# Nanobody mutations against a DUF7716 protein

The target is a DUF7716 domain-containing protein from Eubacteriales, possibly a single domain of it. The binder is a 120-residue nanobody.

Target sequence: MELRKATTLREIFGYIRELYLTSGETAVYLDNGWCVYSADESLGLDSVCYADVYPDIDDDDNEIPSPFVTEHGLCLYATDENIQDTITGCLHQKSNASEEEMLQALEYYIENDTFMVLNP

Starting nanobody: QVQLQESGGGLVQPGGSLRLSCTASESISSRALMGWYRQISGKERELVARISGNGINTDYSDSVKGRFTITRDNTKNTVYLQMNSLKRGDTAVYYCNAWGTGRGRVQDIWGQGTQVTVSS

Co-folded model of the target and the binder:
Amino acid sequence: MELRKATTLREIFGYIRELYLTSGETAVYLDNGWCVYSADESLGLDSVCYADVYPDIDDDDNEIPSPFVTEHGLCLYATDENIQDTITGCLHQKSNASEEEMLQALEYYIENDTFMVLNP
Amino acid sequence: QVQLQESGGGLVQPGGSLRLSCTASESISSRALMGWYRQISGKERELVARISGNGINTDYSDSVKGRFTITRDNTKNTVYLQMNSLKRGDTAVYYCNAWGTGRGRVQDIWGQGTQVTVSS
Repeated sequence: MELRKATTLREIFGYIRELYLTSGETAVYLDNGWCVYSADESLGLDSVCYADVYPDIDDDDNEIPSPFVTEHGLCLYATDENIQDTITGCLHQKSNASEEEMLQALEYYIENDTFMVLNP
Repeated sequence: QVQLQESGGGLVQPGGSLRLSCTASESISSRALMGWYRQISGKERELVARISGNGINTDYSDSVKGRFTITRDNTKNTVYLQMNSLKRGDTAVYYCNAWGTGRGRVQDIWGQGTQVTVSS
């Protein structure tokens, strides 16, 4: 995952799908330590977002974003596990799941803390 | 190590009903997908029904839609399959499945199966 580079959920989903199909589920989770950040509360597939490191946690349990996230006024949209779980869950259920189904599943996962069931 | 145990199989006449249960030996993540599959003699294992972790989102194979209902009780670590209007073509070994990610990364857990026989 390239950090601090303008990207989209479409590109991130495509990257993870390719990694899953070529190298399997284990390889997907080995590329970790990142979150997706955005200036917007909601993301479409082509909205601008960024991957960057997890926030630090201070002694009072406050999250301390990276300098890049702070400077760009970004908010955490999703963790690497949120996205990795979602894409893996989609491809487990439906090998040809679309990016639109993946976005719906990601939003479902974030809201409901569980996998969306896909219809073949 | 989580184990799944199916129960409720048996012999029933066409048009009859059965309720299958599947209980996990220990707590399963509320995120996990659960489902019922069946293996008709001489055929590959096929999806019957799938349910999301919160019990709200479901899918069914076309052959069982309107006749079978999947439900889930996370407080009992149990998933159910209510099978109504049974046909001879529903005769199979029925398997419970749990699939998910989390502490153990990707897990795909199967029960031993329970025989359902629809015969006059």

The target's site combines helical residues, including D85, H92, Q93 and Y108, with a loop running from D113 to P120. Numbering is sequential along each chain and follows no antibody scheme. All structures and binding effects here are computed estimates, untested by experiment. Each variant is built on and compared with the reference, the best design so far.

## G53E and G100L

With G53E in CDR2 and G100L in CDR3, the modelled interaction gets far weaker, and the nanobody cannot be placed reliably. In the reference, G53 hydrogen-bonds through its backbone to target T114, and G100 grazes target F115. Either position may lack room for a large side chain.

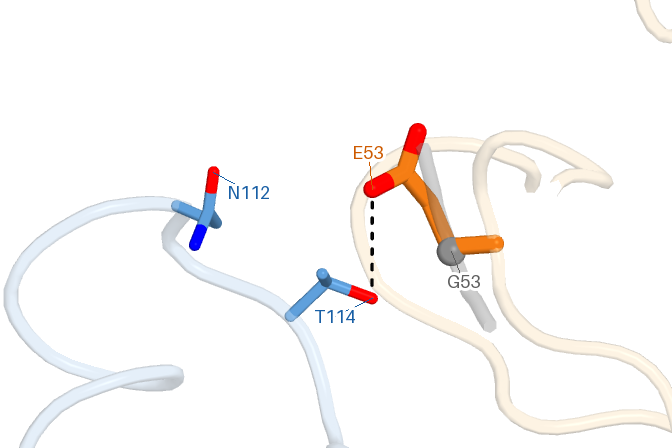
G53E near target N112 and T114, with the old side chain gray, the new one orange and target residues blue. These views use one predicted model apiece and draw its polar contacts as dashes; the text follows the consensus of the predictions, so the two can differ.

## T101I

T101I in CDR3 leaves predicted binding about the same, so the reference stays. Isoleucine has no hydroxyl to keep threonine's hydrogen bond to target D85, and makes no lasting contact itself. A new salt bridge from binder R103 to target D113 may offset the loss.

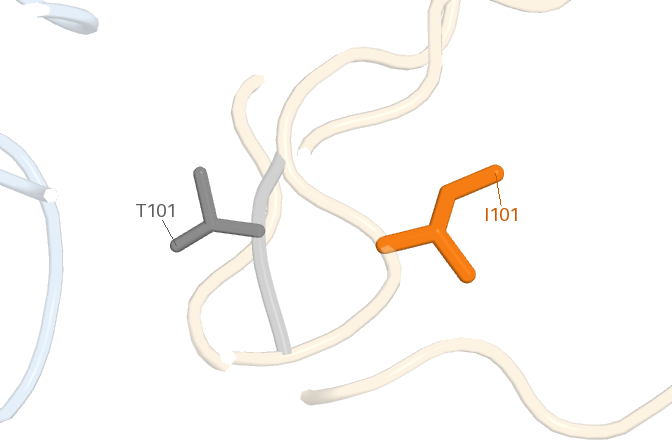
T101I, with the old binder laid onto the new pose and no target residue close enough to draw.

## I56G and R103G

Combining I56G in CDR2 with R103G in CDR3 gives a better predicted binder, which becomes the reference. Neither old side chain holds the target steadily. G56 now skims target Y108, and G103 skims Y29, E81 and D85. Binder R31 gains a salt bridge to target D85 and a hydrogen bond to Y109, while binder T101 settles against target F115. Shedding bulk may let the loops sit closer, though neither mutation can be credited alone.

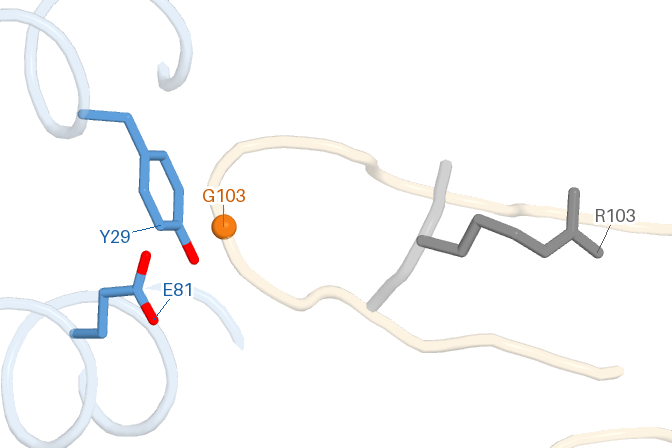
R103G near target Y29 and E81, with the old binder laid onto the new pose.

## S52R and G103K

S52R in CDR2 with G103K makes a far poorer predicted binder, with no dependable placement. Binder S52 lies lightly against target Y108, T114, F115 and V117, a pocket that arginine may overfill. Lysine might seem to suit target E81 and D85, but its own effect is unresolved.

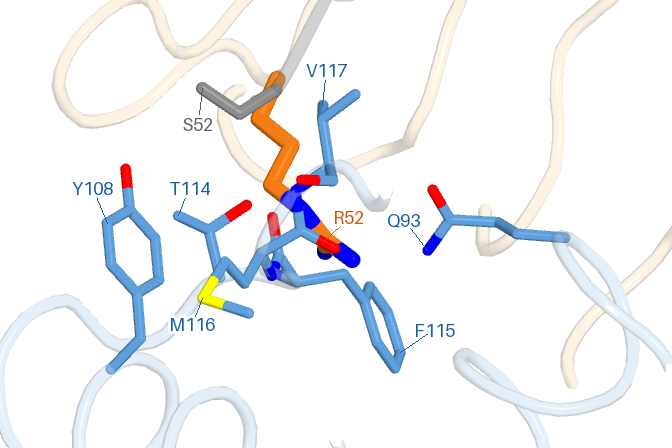
S52R laid onto the earlier pose, among target Q93, Y108, T114, F115, M116 and V117.

## S52T and G100K

The modelled interaction gets much weaker with S52T and G100K, and the binding position becomes uncertain. Threonine adds only a methyl group at 52, whereas lysine puts a long, charged chain beside target F115. Crowding at 100 would also fit the G100L result, but both variants carry a second mutation.

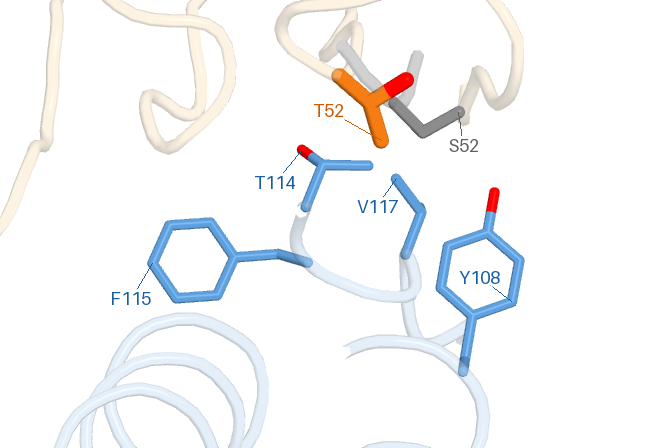
S52T with target Y108, T114, F115 and V117.

## T101I revisited

On the present reference, T101I yields a poorer predicted binder. Threonine now rests against target D85, T88 and F115; isoleucine keeps these contacts and adds Y29. A hydrocarbon may suit this partly polar spot less well once the loop sits against it, which would explain why the same mutation is neutral in the starting design.

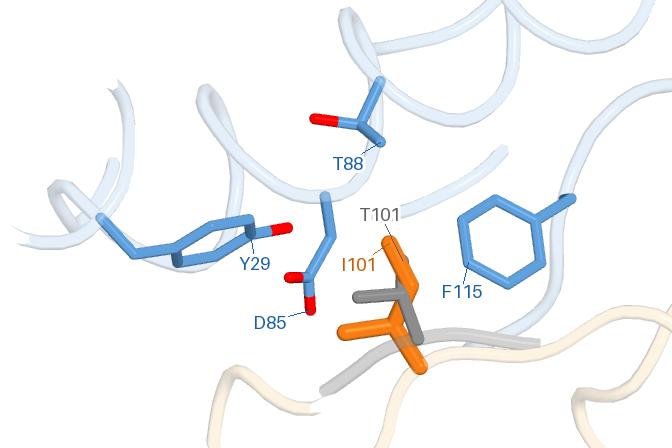
T101I with target Y29, D85, T88 and F115.

## T101P

T101P makes the modelled interaction far weaker. No trustworthy arrangement replaces threonine's contacts with target D85, T88 and F115. Proline removes both the hydroxyl and the backbone NH and restricts the chain, so it may distort CDR3.

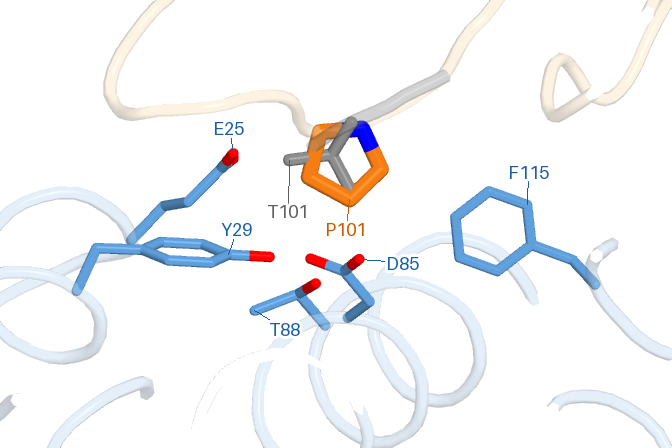
T101P with target E25, Y29, D85, T88 and F115.

## D59V and W99D

Pairing D59V in CDR2 with W99D in CDR3 produces a much poorer predicted binder that finds no clear seat. Binder W99 covers target T88, G89, H92 and F115 and hydrogen-bonds to H92. Replacing that broad ring with a small acid is the likelier cause, although altering binder D59's contact with target N119 may contribute.

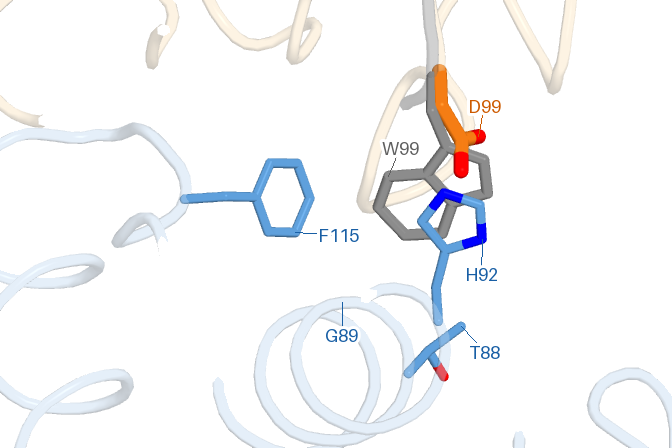
W99D laid onto the earlier pose, beside target T88, G89, H92 and F115.

## G100S

With G100S the modelled interaction gets stronger, and the mutation is carried forward. Serine only brushes target F115, as glycine does, so the contacts do not explain the gain. It may steady CDR3 while fitting where leucine and lysine might not.

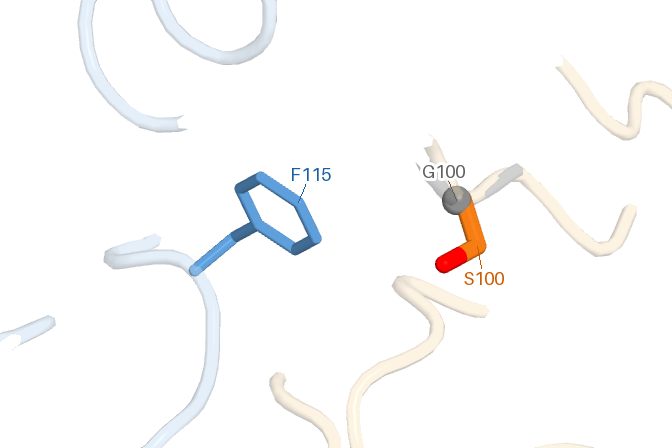
G100S beside target F115.

## L33I

L33I in CDR1 is a poorer predicted binder. Both isomers lie against target Q93 and F115, and binder R50 even gains a hydrogen bond to the backbone of target L118. The contacts offer no clear reason; branching nearer the backbone may fit less well.

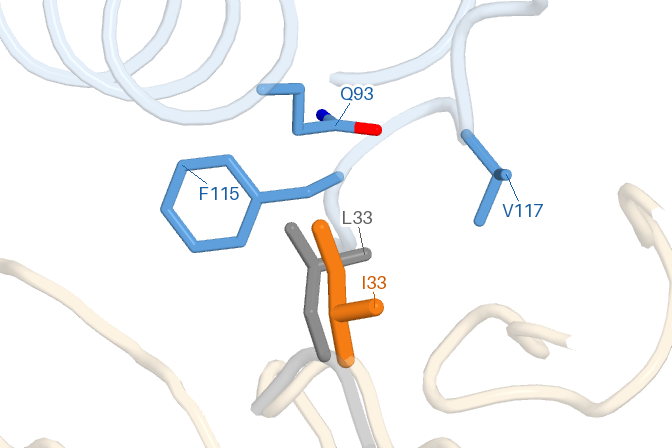
L33I with target Q93, F115 and V117.

## L33Y

The modelled interaction gets far weaker with L33Y. Tyrosine keeps target Q93 and hydrogen-bonds to H92, but gives up F115. Binder S52 also loses a hydrogen bond to target Y108, and binder N54 comes away from target T114, suggesting that the larger ring displaces CDR2.

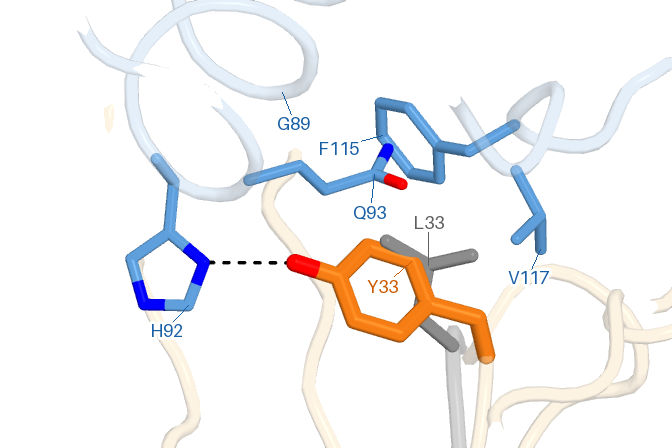
L33Y with target G89, H92, Q93, F115 and V117.

## L33V and R50V

L33V together with R50V in CDR2 gives a poorer predicted binder. The shorter side chains still reach target F115 and V117, respectively, but both lose Q93, to which arginine hydrogen-bonds. Binder W99 picks up target Q93 while losing T88 and its bond to H92. New hydrogen bonds from binder T101 to target T88 and the D85 backbone apparently do not compensate.

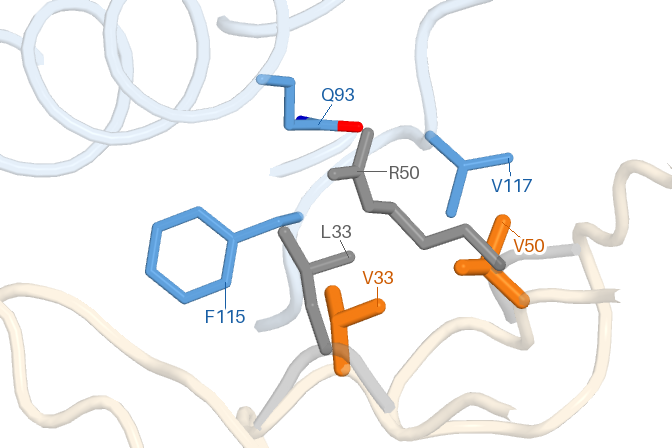
L33V and R50V with target Q93, F115 and V117.

## N57F and G103E

N57F in CDR2 plus G103E makes the modelled interaction weaker. Phenylalanine keeps target Y108 and V117 and adds M116, but cannot form asparagine's hydrogen bond to the V117 backbone. The bond from binder S52 to target Y108 also goes. E103 only grazes target E81, where like charges may repel. Either mutation could be responsible.

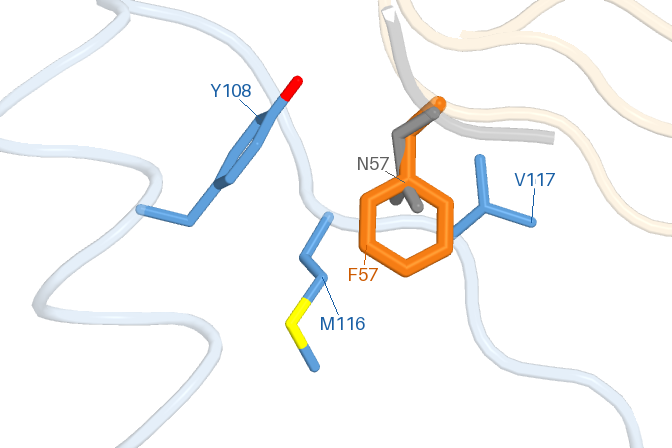
N57F with target Y108, M116 and V117.

## G102R

G102R in CDR3 gives a better predicted binder and is the new reference. Where glycine hardly meets target D85, arginine reaches D113 and forms a salt bridge. The backbone of binder G103 also gains a hydrogen bond to target D85. These bonds to the acidic patch appear to outweigh the lost contact between binder V106 and target E25.

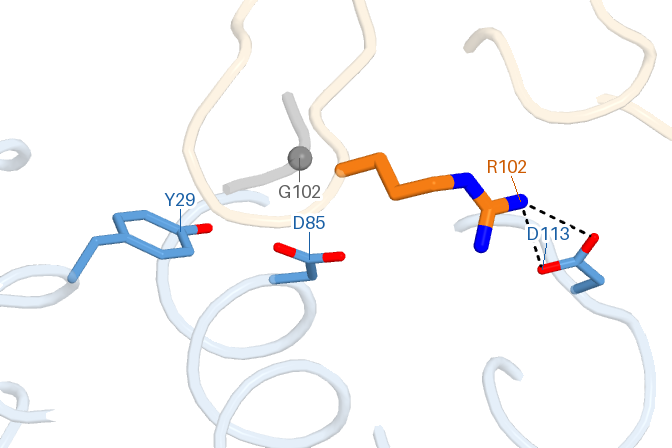
G102R with target Y29, D85 and D113.

## T101P and R102G

With T101P and R102G, the modelled interaction gets far weaker and has no well-defined geometry. Returning to glycine removes the side chain that pairs with target D113. Proline may suffice to explain the drop, given its earlier effect alone.

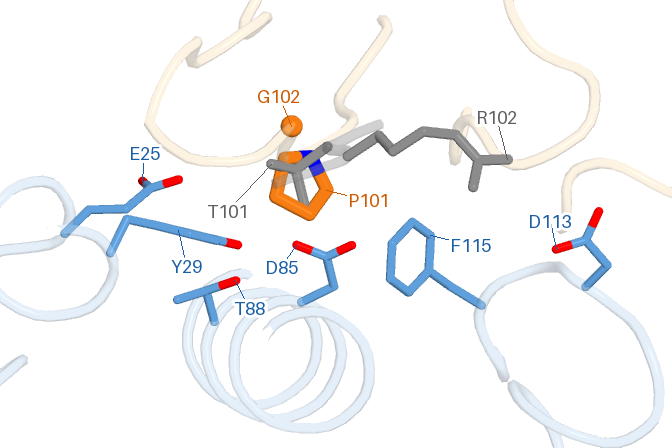
T101P and R102G with target E25, Y29, D85, T88, D113 and F115.

## D59L and G103L

D59L with G103L is a far poorer predicted binder, and its placement is doubtful. Both mutations put hydrocarbon beside polar target residues: N119 at position 59 and D85 at 103. Leucine could also disturb the backbone bond from G103 to D85, but the two effects cannot be separated.

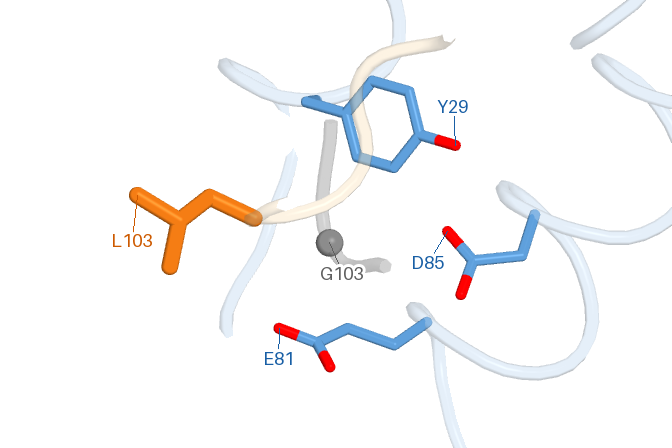
G103L laid onto the earlier pose, near target Y29, E81 and D85.

## R31H and D59S

R31H in CDR1 with D59S makes the modelled interaction stronger, and both are kept. Histidine gives up arginine's salt bridges to target D85 and D113 but retains the hydrogen bonds to Y109 and T114. It also lies against F115 and bonds to the D113 backbone. S59 turns a simple contact with target N119 into a hydrogen bond. Binder N54 and T101 gain hydrogen bonds to target N112 and Y29, respectively. With binder R102 already paired to D113, a charge at 31 may be dispensable, though neither mutation is tested alone.

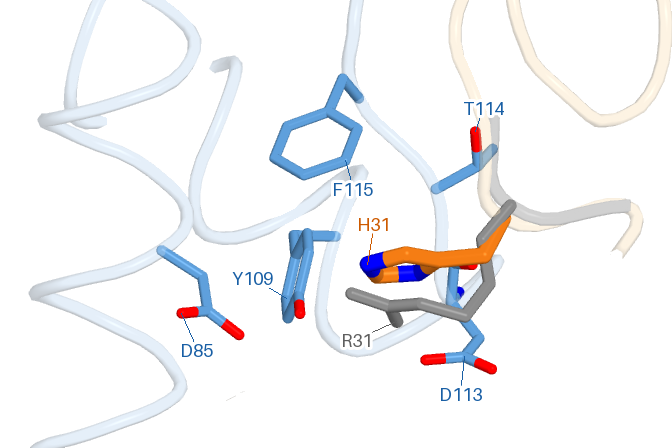
R31H with target D85, Y109, D113, T114 and F115.

## The resulting design

The best design overall carries R31H, I56G, D59S, G100S, G102R and R103G. It is a far better predicted binder than the start, with a confidently modelled interface.

Final sequence: QVQLQESGGGLVQPGGSLRLSCTASESISSHALMGWYRQISGKERELVARISGNGGNTSYSDSVKGRFTITRDNTKNTVYLQMNSLKRGDTAVYYCNAWSTRGGRVQDIWGQGTQVTVSS

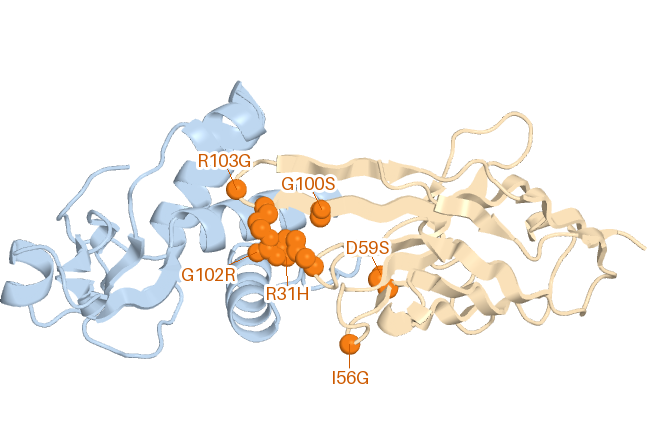
The final complex, with the target pale blue, the binder pale orange and side chains that differ from the start as orange spheres.

## What this target wants

The predictions favor a close fit around target F115, supplied by binder H31, L33, W99 and T101. Leucine is the best option tried at 33, and tryptophan at 99 provides broad cover of the neighboring helix.

Around that core, the models prefer polar partners. Binder S52 and N54 hydrogen-bond to target Y108, G53 to T114, N57 to the V117 backbone and S59 to N119, while the long R50 side chain spans Q93 and V117. At the acidic patch, binder R102 pairs with target D113, and the G103 backbone bonds to D85. Small residues are favored at 56, 100 and 103.

The clearest things to avoid are proline at 101 and tyrosine at 33, followed by isoleucine at either position. Larger residues at 52, 53, 100 and 103, hydrophobic ones at 50, 57 and 59, and an acid at 99 also accompany weaker predicted binding, but only in paired mutations, so those warnings are less certain.